Target, the abasic site processing protein of an Acidobacteriota bacterium (possibly a single domain of it): MLVMCGRYRLTRADKLAAQFDGELVEELHPRYNIAPTQPVPVVRANGSRRVIASMRWGLIPNWAKDTSMAQINARSETLLEKPAFKETFERRCLIPADGFYEWRRSGRSKQPFHFGMKDDSLFAFAGIWDRWRPICQMWGRRPHWLSRESLVLMRG

Starting minibinder: EEYSIIINRPKKDFFKGELSALIDIAFQAEGDYNFEIEDVKKEGNKYKVKIVKVKADYKDFKKYLGKTLTIKVTKLGENMYKLTIKA

Predicted structure:
């Protein structure tokens, strides 16, 4: 069963521009507990260059009436089958991170784990984004290394 | 009561912001940054931290306000540690 991420960290924000070859448009501080609905740094295309700017984690599709339809993770295969997301699927992005949290069951309790690269280096989740109208809010997230799909929905 | 989190990372001291987040995650608190800490003191393989703010408004989490928690760091292997929090 694929694991869907609901919490991560980005503490090496000073390395983003170099690592992802993008223009960082805001000052970032280390964050150890990034959760859904928060603005998060996102790497996306801007012509032939990349820009790194924050968007809300949790996709609100452009056709949504309110935020109740927000999705923090989705599988790309399932999303491709929904006509309402055809345009959104073309707006791809990367979500930098240097660790994420996962809760694994152990009997009746859940044991939280933190996973990251052994050298504490940056990696990225894959995602897509959309702009909710007339006040477009788009958020989403999917860990890159999880198989098959990753979705991060952010407001631009 | 006792809570824990298993982490992989290089060996180094834990910062206040990191410890606060790890408490949140270990307690499985919903939302963001539910516990603020101060008076962080490292004593060998332990950290003592004082809870100075509790944002979570459900369950018994507010009972930790003003309490000093002990966080024990146990090495499990190369770049693998278990943090155990005893309230």
């Amino acid at each position: 069963m694929l694991v869907m991420c609901g919490r991560y960290r980005l503490t090496r924000a000073d390395k983003l521009a170099a690592q992802f070859d993008g223009e960082l448009v805001e000052e970032l501080h280390p964050r150890y507990n990034i959760a859904p609905t928060q603005p998060v740094p996102v790497v996306r295309a801007n012509g032939s260059r990349r820009v790194i700017a924050s968007m809300r984690w949790g996709l609100i599709p452009n056709w949504a009436k309110d935020t109740s339809m927000a999705q923090i993770n989705a599988r790309s295969e399932t999303l491709l089958e929904k006509p309402a997301f055809k345009e959104t699927f073309e707006r791809r992005c990367l979500i930098p991170a240097d660790g994420f949290y996962e809760w694994r069951r152990s009997g009746r309790s859940k044991q939280p784990f933190h996973f990251g690269m052994k050298d504490d280096s940056l990696f990225a989740f894959a995602g897509i984004w959309d702009r909710w109208r007339p006040i477009c809010q788009m958020w989403g997230r999917r860990p890159h290394w999880l198989s098959r799909e990753s979705l991060v929905l952010m407001r631009g | 009561e006792e809570y824990s989190i298993i982490i992989n990372r290089p060996k180094k001291d834990f910062f206040k912001g990191e410890l606060s987040a790890l408490i949140d995650i270990a307690f499985q608190a919903e939302g963001d940054y539910n516990f603020e800490i101060e008076d962080v003191k490292k004593e060998g393989n332990k950290y003592k931290v004082k809870i100075v703010k509790v944002k979570a408004d459900y369950k018994d989490f507010k009972k930790y306000l003003g309490k000093t928690l002990t966080i024990k760091v146990t090495k499990l292997g190369e770049n693998m540690y278990k943090l155990t929090i005893k309230a």

All structures and binding outcomes described here were predicted by computation, and none was measured in an experiment.

## Variant 1: A21L

Binder Ala21, in the first helix, rested against target Tyr32 and Asn33. Replacing it with leucine was predicted to be severely damaging, and the starting design remained the incumbent. No reliable bound arrangement emerged, so there were no new contacts to inspect. The helix may have sat too close to this target loop to admit a larger side chain.

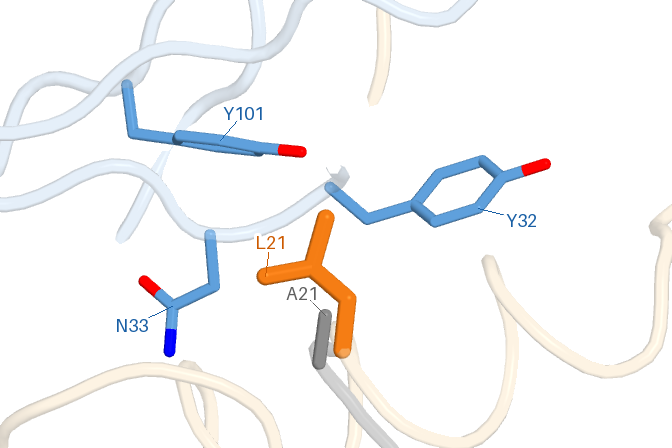
The A21L site, with the old side chain in gray, the new one in orange, and target Tyr32, Asn33 and Tyr101 in blue. The close-ups each come from a single predicted structure, whose polar contacts are dashed; the text follows the consensus of the predictions, so the two can differ.

## Variant 2: I25L

One helical turn further on, binder Ile25 lay against target Arg7, Tyr101 and Trp103. With leucine, predicted binding was weaker, and the mutation was dropped. Leu25 kept both aromatic partners but exchanged target Arg7 for Asn33, while binder Ile5 lost target Tyr101 and Phe113. Since the two side chains are isomers, shape probably mattered here as well as hydrophobicity.

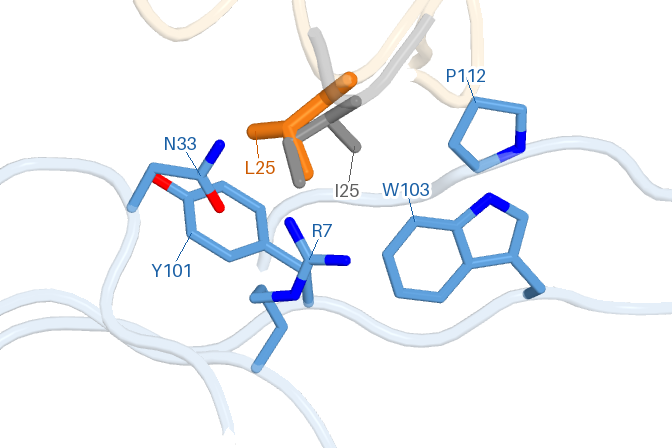
I25L among target Arg7, Asn33, Tyr101, Trp103 and Pro112.

## Variant 3: R9K

Binder Arg9, in the loop after the first strand, had no lasting contact with the target. Lysine was predicted to be tolerated, and the incumbent stayed. Lys9 found no partner either, as might be expected of a conservative swap at an unengaged position. The salt bridge from binder Lys12 to target Asp120 disappeared at no evident cost.

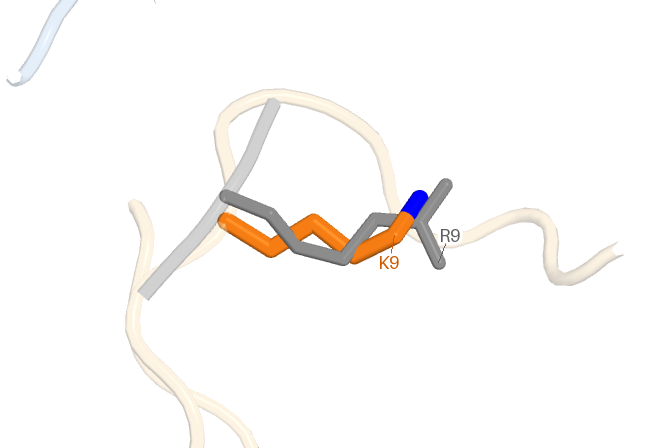
R9K, with no target residue near enough to be drawn.

## Variant 4: N8A

Binder Asn8, at the end of the first strand, was linked to target His114 by a backbone hydrogen bond. The predicted effect of alanine was positive, and this variant became the incumbent. Ala8 paired backbone to backbone with His114 and packed against target Phe115. Next door, binder Arg9 gained hydrogen bonds to target His114 and the Asp98 backbone, although binder Asp24 lost its bond to target Asn33. A small nonpolar side chain probably let the strand and loop settle more closely onto the target.

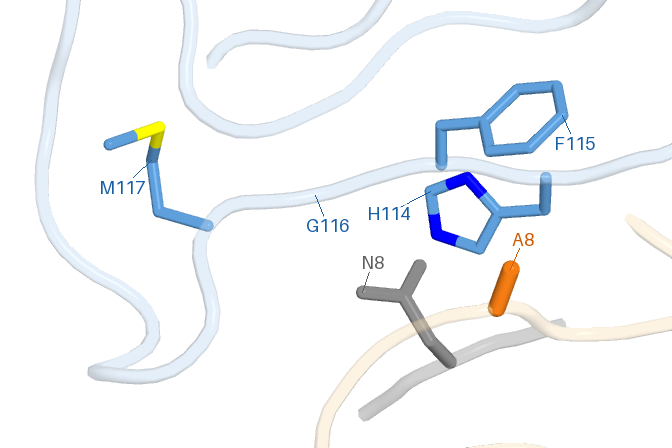
N8A beside target His114, Phe115, Gly116 and Met117.

## Variant 5: G17E+D24N

In the binder helix, Gly17 only grazed target Tyr32, and Asp24 only grazed target Asn33. The pair of mutations was predicted to be advantageous, and both joined N8A in the incumbent. Glu17 packed against Tyr32, Asn24 remained marginal, and binder Leu22 reached target His114. Some contacts lapsed, including that of binder Ile5 with target Tyr101. Replacing glycine may have steadied the helix and added contact surface, but neither mutation was tested alone.

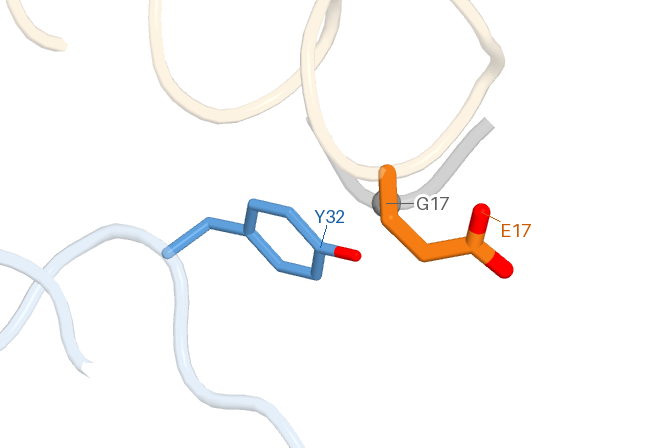
G17E next to target Tyr32.

## Variant 6: R9K

Binder Arg9 now lay against target His114 and Gly116, hydrogen-bonded to His114 and the Asp98 backbone, and formed a salt bridge with Asp120, despite the nearby positive charge of target Arg9. With lysine, predicted binding was essentially unchanged, and the incumbent was retained. Lys9 gave up both hydrogen bonds but preserved the packing and salt bridge, suggesting that the hydrogen bonds were the dispensable part.

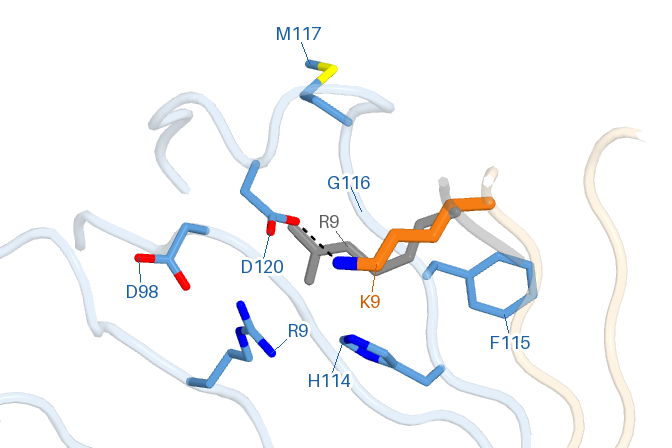
R9K with target Arg9, Asp98, His114, Phe115, Gly116, Met117 and Asp120.

## Variant 7: E18D

Binder Glu18 formed a salt bridge with target Arg9 and touched target Tyr32. The shorter aspartate was predicted to be tolerated, though it was not carried forward. Asp18 kept both interactions, and binder Ala8 added a backbone hydrogen bond with target Gly116. Either acid apparently had enough reach.

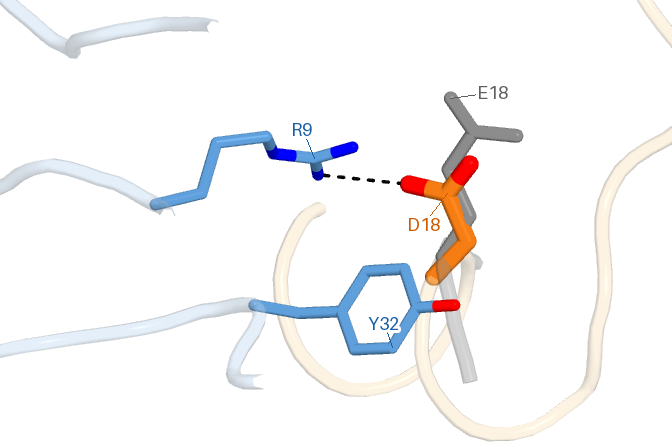
E18D facing target Arg9 and Tyr32.

## Variant 8: E17L

Binder Glu17 leaned on the side of target Tyr32. The predicted effect of leucine was strongly negative, so glutamate stayed. Leu17 still touched Tyr32, while binder Arg9 lost its bond to target Asp98 and binder Leu22 left target His114. These changes did not readily explain so large a penalty. A charged tip may simply have suited a partly exposed position better than a hydrophobic one.

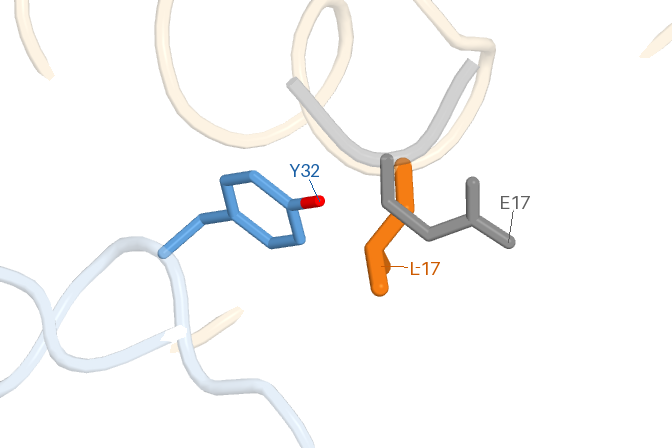
E17L alongside target Tyr32.

## Variant 9: R9H

Binder Arg9 engaged target Asp98, His114, Gly116 and Asp120. Histidine was predicted to be damaging and was not kept. His9 still packed against His114 and Gly116 but made neither the hydrogen bonds nor the salt bridge. Because lysine had managed without the hydrogen bonds, the likelier cause was that the shorter, mostly neutral histidine could not pair with Asp120.

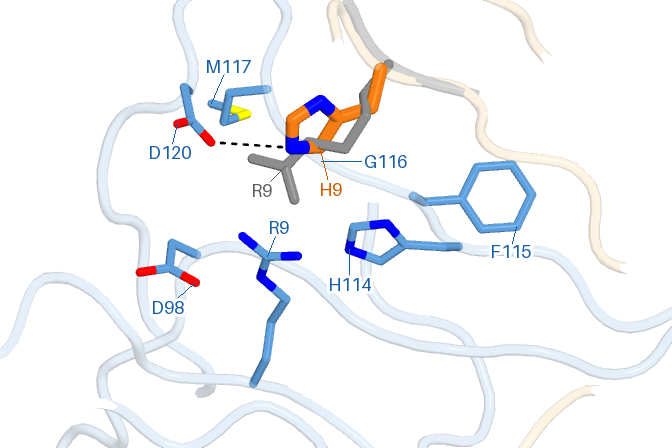
R9H near target Arg9, Asp98, His114, Gly116 and Asp120.

## Variant 10: E18I

In the helix, binder Glu18 paired with target Arg9 and rested on target Tyr32. Predicted binding was far weaker with isoleucine, and the incumbent stood. Ile18 merely brushed target Arg9 and His114, and binder Arg9 lost its hold on target Asp98 and His114. Together with the tolerated aspartate, this suggested that a negative charge here anchored the helix and helped position the neighboring loop.

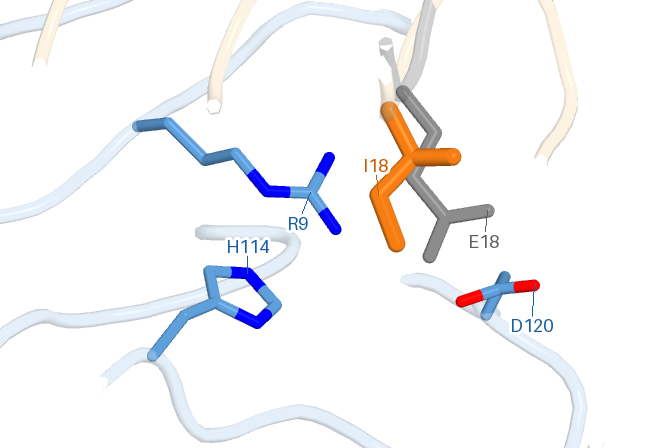
E18I with target Arg9, His114 and Asp120, the old binder superimposed on the new pose.

## Variant 11: Y33H

Binder Tyr33, a loop residue, had touched target Asn33 in the starting design but had no persistent partner in the incumbent. The predicted effect of histidine was neutral, and tyrosine was retained. His33 made only glancing contact with Asn33, so this position probably contributed little.

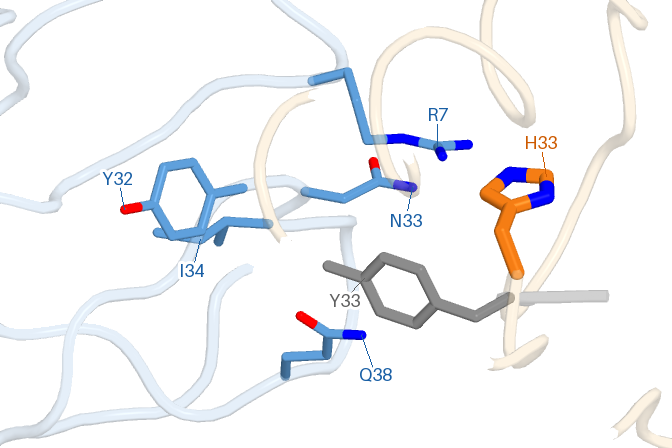
Y33H near target Arg7, Tyr32, Asn33, Ile34 and Gln38.

## Variant 12: I6D+I25Y

Binder Ile6 packed against target Gln111 and Phe113, and its backbone paired with Pro112 and His114. Binder Ile25 contacted target Arg7, Asn33, Tyr101 and Trp103. The double mutation was predicted to be highly damaging and was discarded. Asp6 kept the same partners, Tyr25 gained a hydrogen bond to target Arg7 but lost Asn33, and the binder shifted on the target. A carboxylate against Phe113, a bulky ring at position 25, or both could have been responsible.

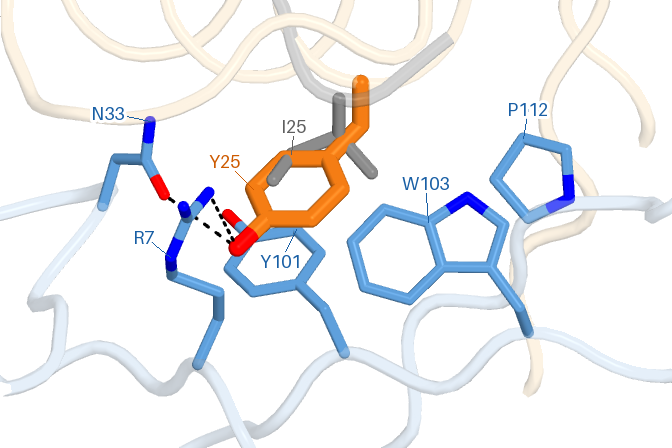
I25Y among target Arg7, Asn33, Tyr101, Trp103 and Pro112.

## Variant 13: I7F+R9K

Binder Ile7, in the first strand, lay against target His114, which binder Arg9 also contacted along with Asp98, Gly116 and Asp120. Predicted binding was weaker with the two mutations, and neither was adopted. Phe7 still met His114 and Lys9 kept the salt bridge, but binder Leu22 lost His114. R9K alone had been tolerated in this background, so the larger ring at position 7, by itself or in combination, was the likelier cause.

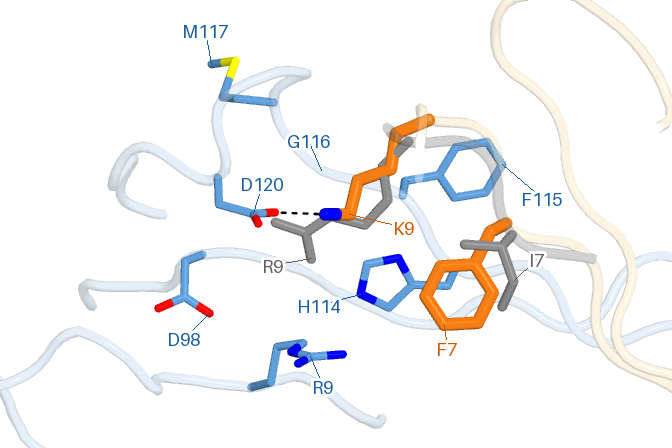
I7F+R9K with target Arg9, Asp98, His114, Gly116 and Asp120.

## Variant 14: I7R

The sole target partner of binder Ile7 was His114. Arginine had a strongly negative predicted effect, leaving the incumbent in place. The new side chain still touched His114 but came close to target Arg9, and binder Ala8 lost target Phe115. Repulsion between like charges, along with the loss of a compact hydrophobic strand residue, plausibly unsettled this region.

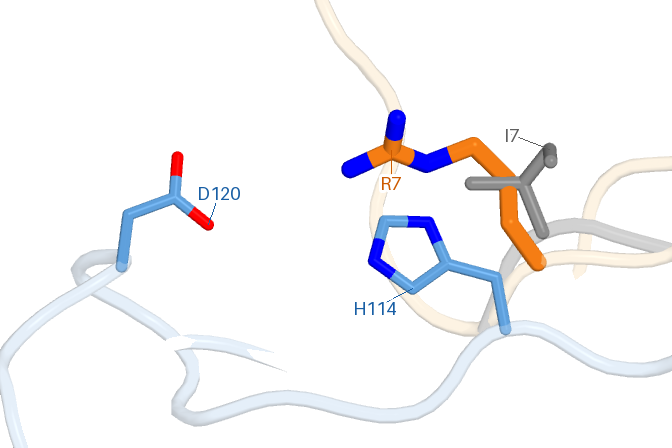
I7R beside target His114 and Asp120.

## Variant 15: I5L+N79E

Binder Ile5 packed against target Pro112 and Phe113, whereas binder Asn79, in a loop, had no stable target contact. Predicted binding was much weaker, and both mutations were rejected. Leu5 kept its partners and Glu79 just reached target Lys118. However, binder Ala8 lost target Phe115, and binder Arg9 lost both hydrogen bonds. Leucine favors strands less than isoleucine does and may have disturbed this one, but the two mutations could not be separated.

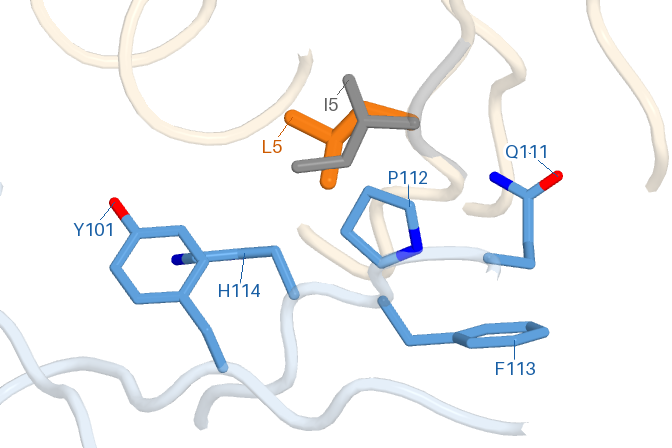
I5L with target Tyr101, Gln111, Pro112, Phe113 and His114.

## Variant 16: R9E

Binder Arg9 bridged to target Asp120 and also contacted Asp98, His114 and Gly116. Reversing its charge was predicted to be damaging, so arginine stayed. Glu9 held no lasting contact, binder Ala8 lost its backbone bond to target His114 and its packing against Phe115, and binder Pro10 left target Lys118. Repulsion from Asp120 probably pushed the loop away.

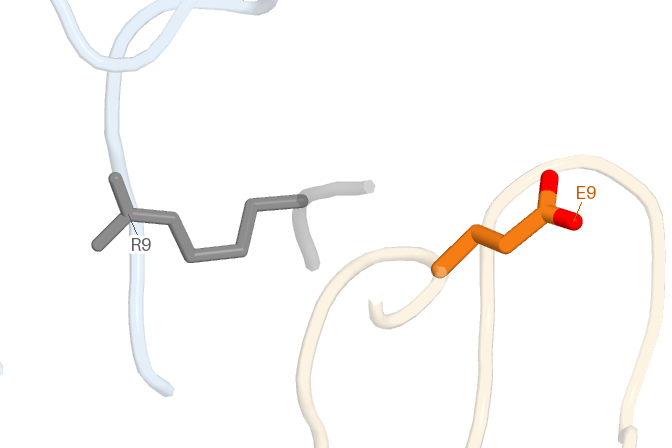
R9E, with the old binder superimposed on the new pose and no target residue close enough to be drawn.

## Final design

The best design carried N8A+G17E+D24N, and its predicted binding was far stronger than that of the starting design, with a confidently modelled interface.

Final sequence: EEYSIIIARPKKDFFKEELSALINIAFQAEGDYNFEIEDVKKEGNKYKVKIVKVKADYKDFKKYLGKTLTIKVTKLGENMYKLTIKA

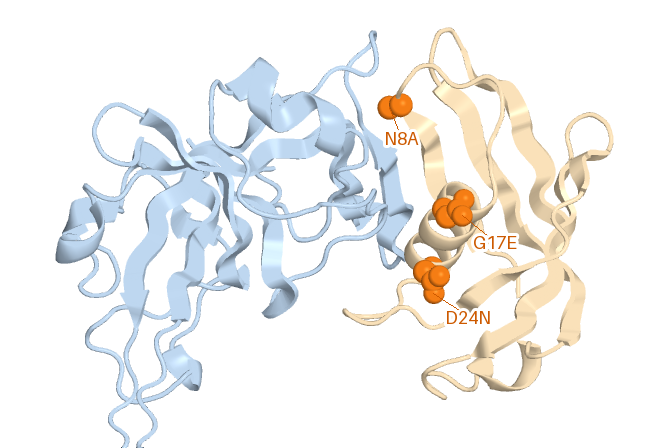
The whole final complex, with the target in pale blue, the binder in pale orange and the side chains changed from the start as orange spheres.

## What the predictions favored

The predictions favored a binder strand, residues 4 to 8, running along target Gln111 to Phe115 and held by backbone hydrogen bonds. It fared best with isoleucines at positions 5, 6 and 7 and a small alanine at 8. In the following loop, position 9 favored a long positive side chain, arginine or lysine, able to reach target Asp120.

The binder helix supplied the other main contact surface. The preferred pattern was an acid at 18 facing target Arg9, alanine at 21 against target Tyr32, and isoleucine at 25 against target Tyr101 and Trp103. Glutamate at 17, introduced together with Asn24, was much preferred to leucine. Binder position 33 accepted either tyrosine or histidine.

The predictions argued against extra bulk at binder position 21, leucine at 25, hydrophobic replacements for the acids at 17 and 18, arginine at 7, and loss of the positive charge at 9. Aromatic rings at 7 and 25, aspartate at 6 and leucine at 5 also looked unfavorable, although each was tested only alongside a second mutation.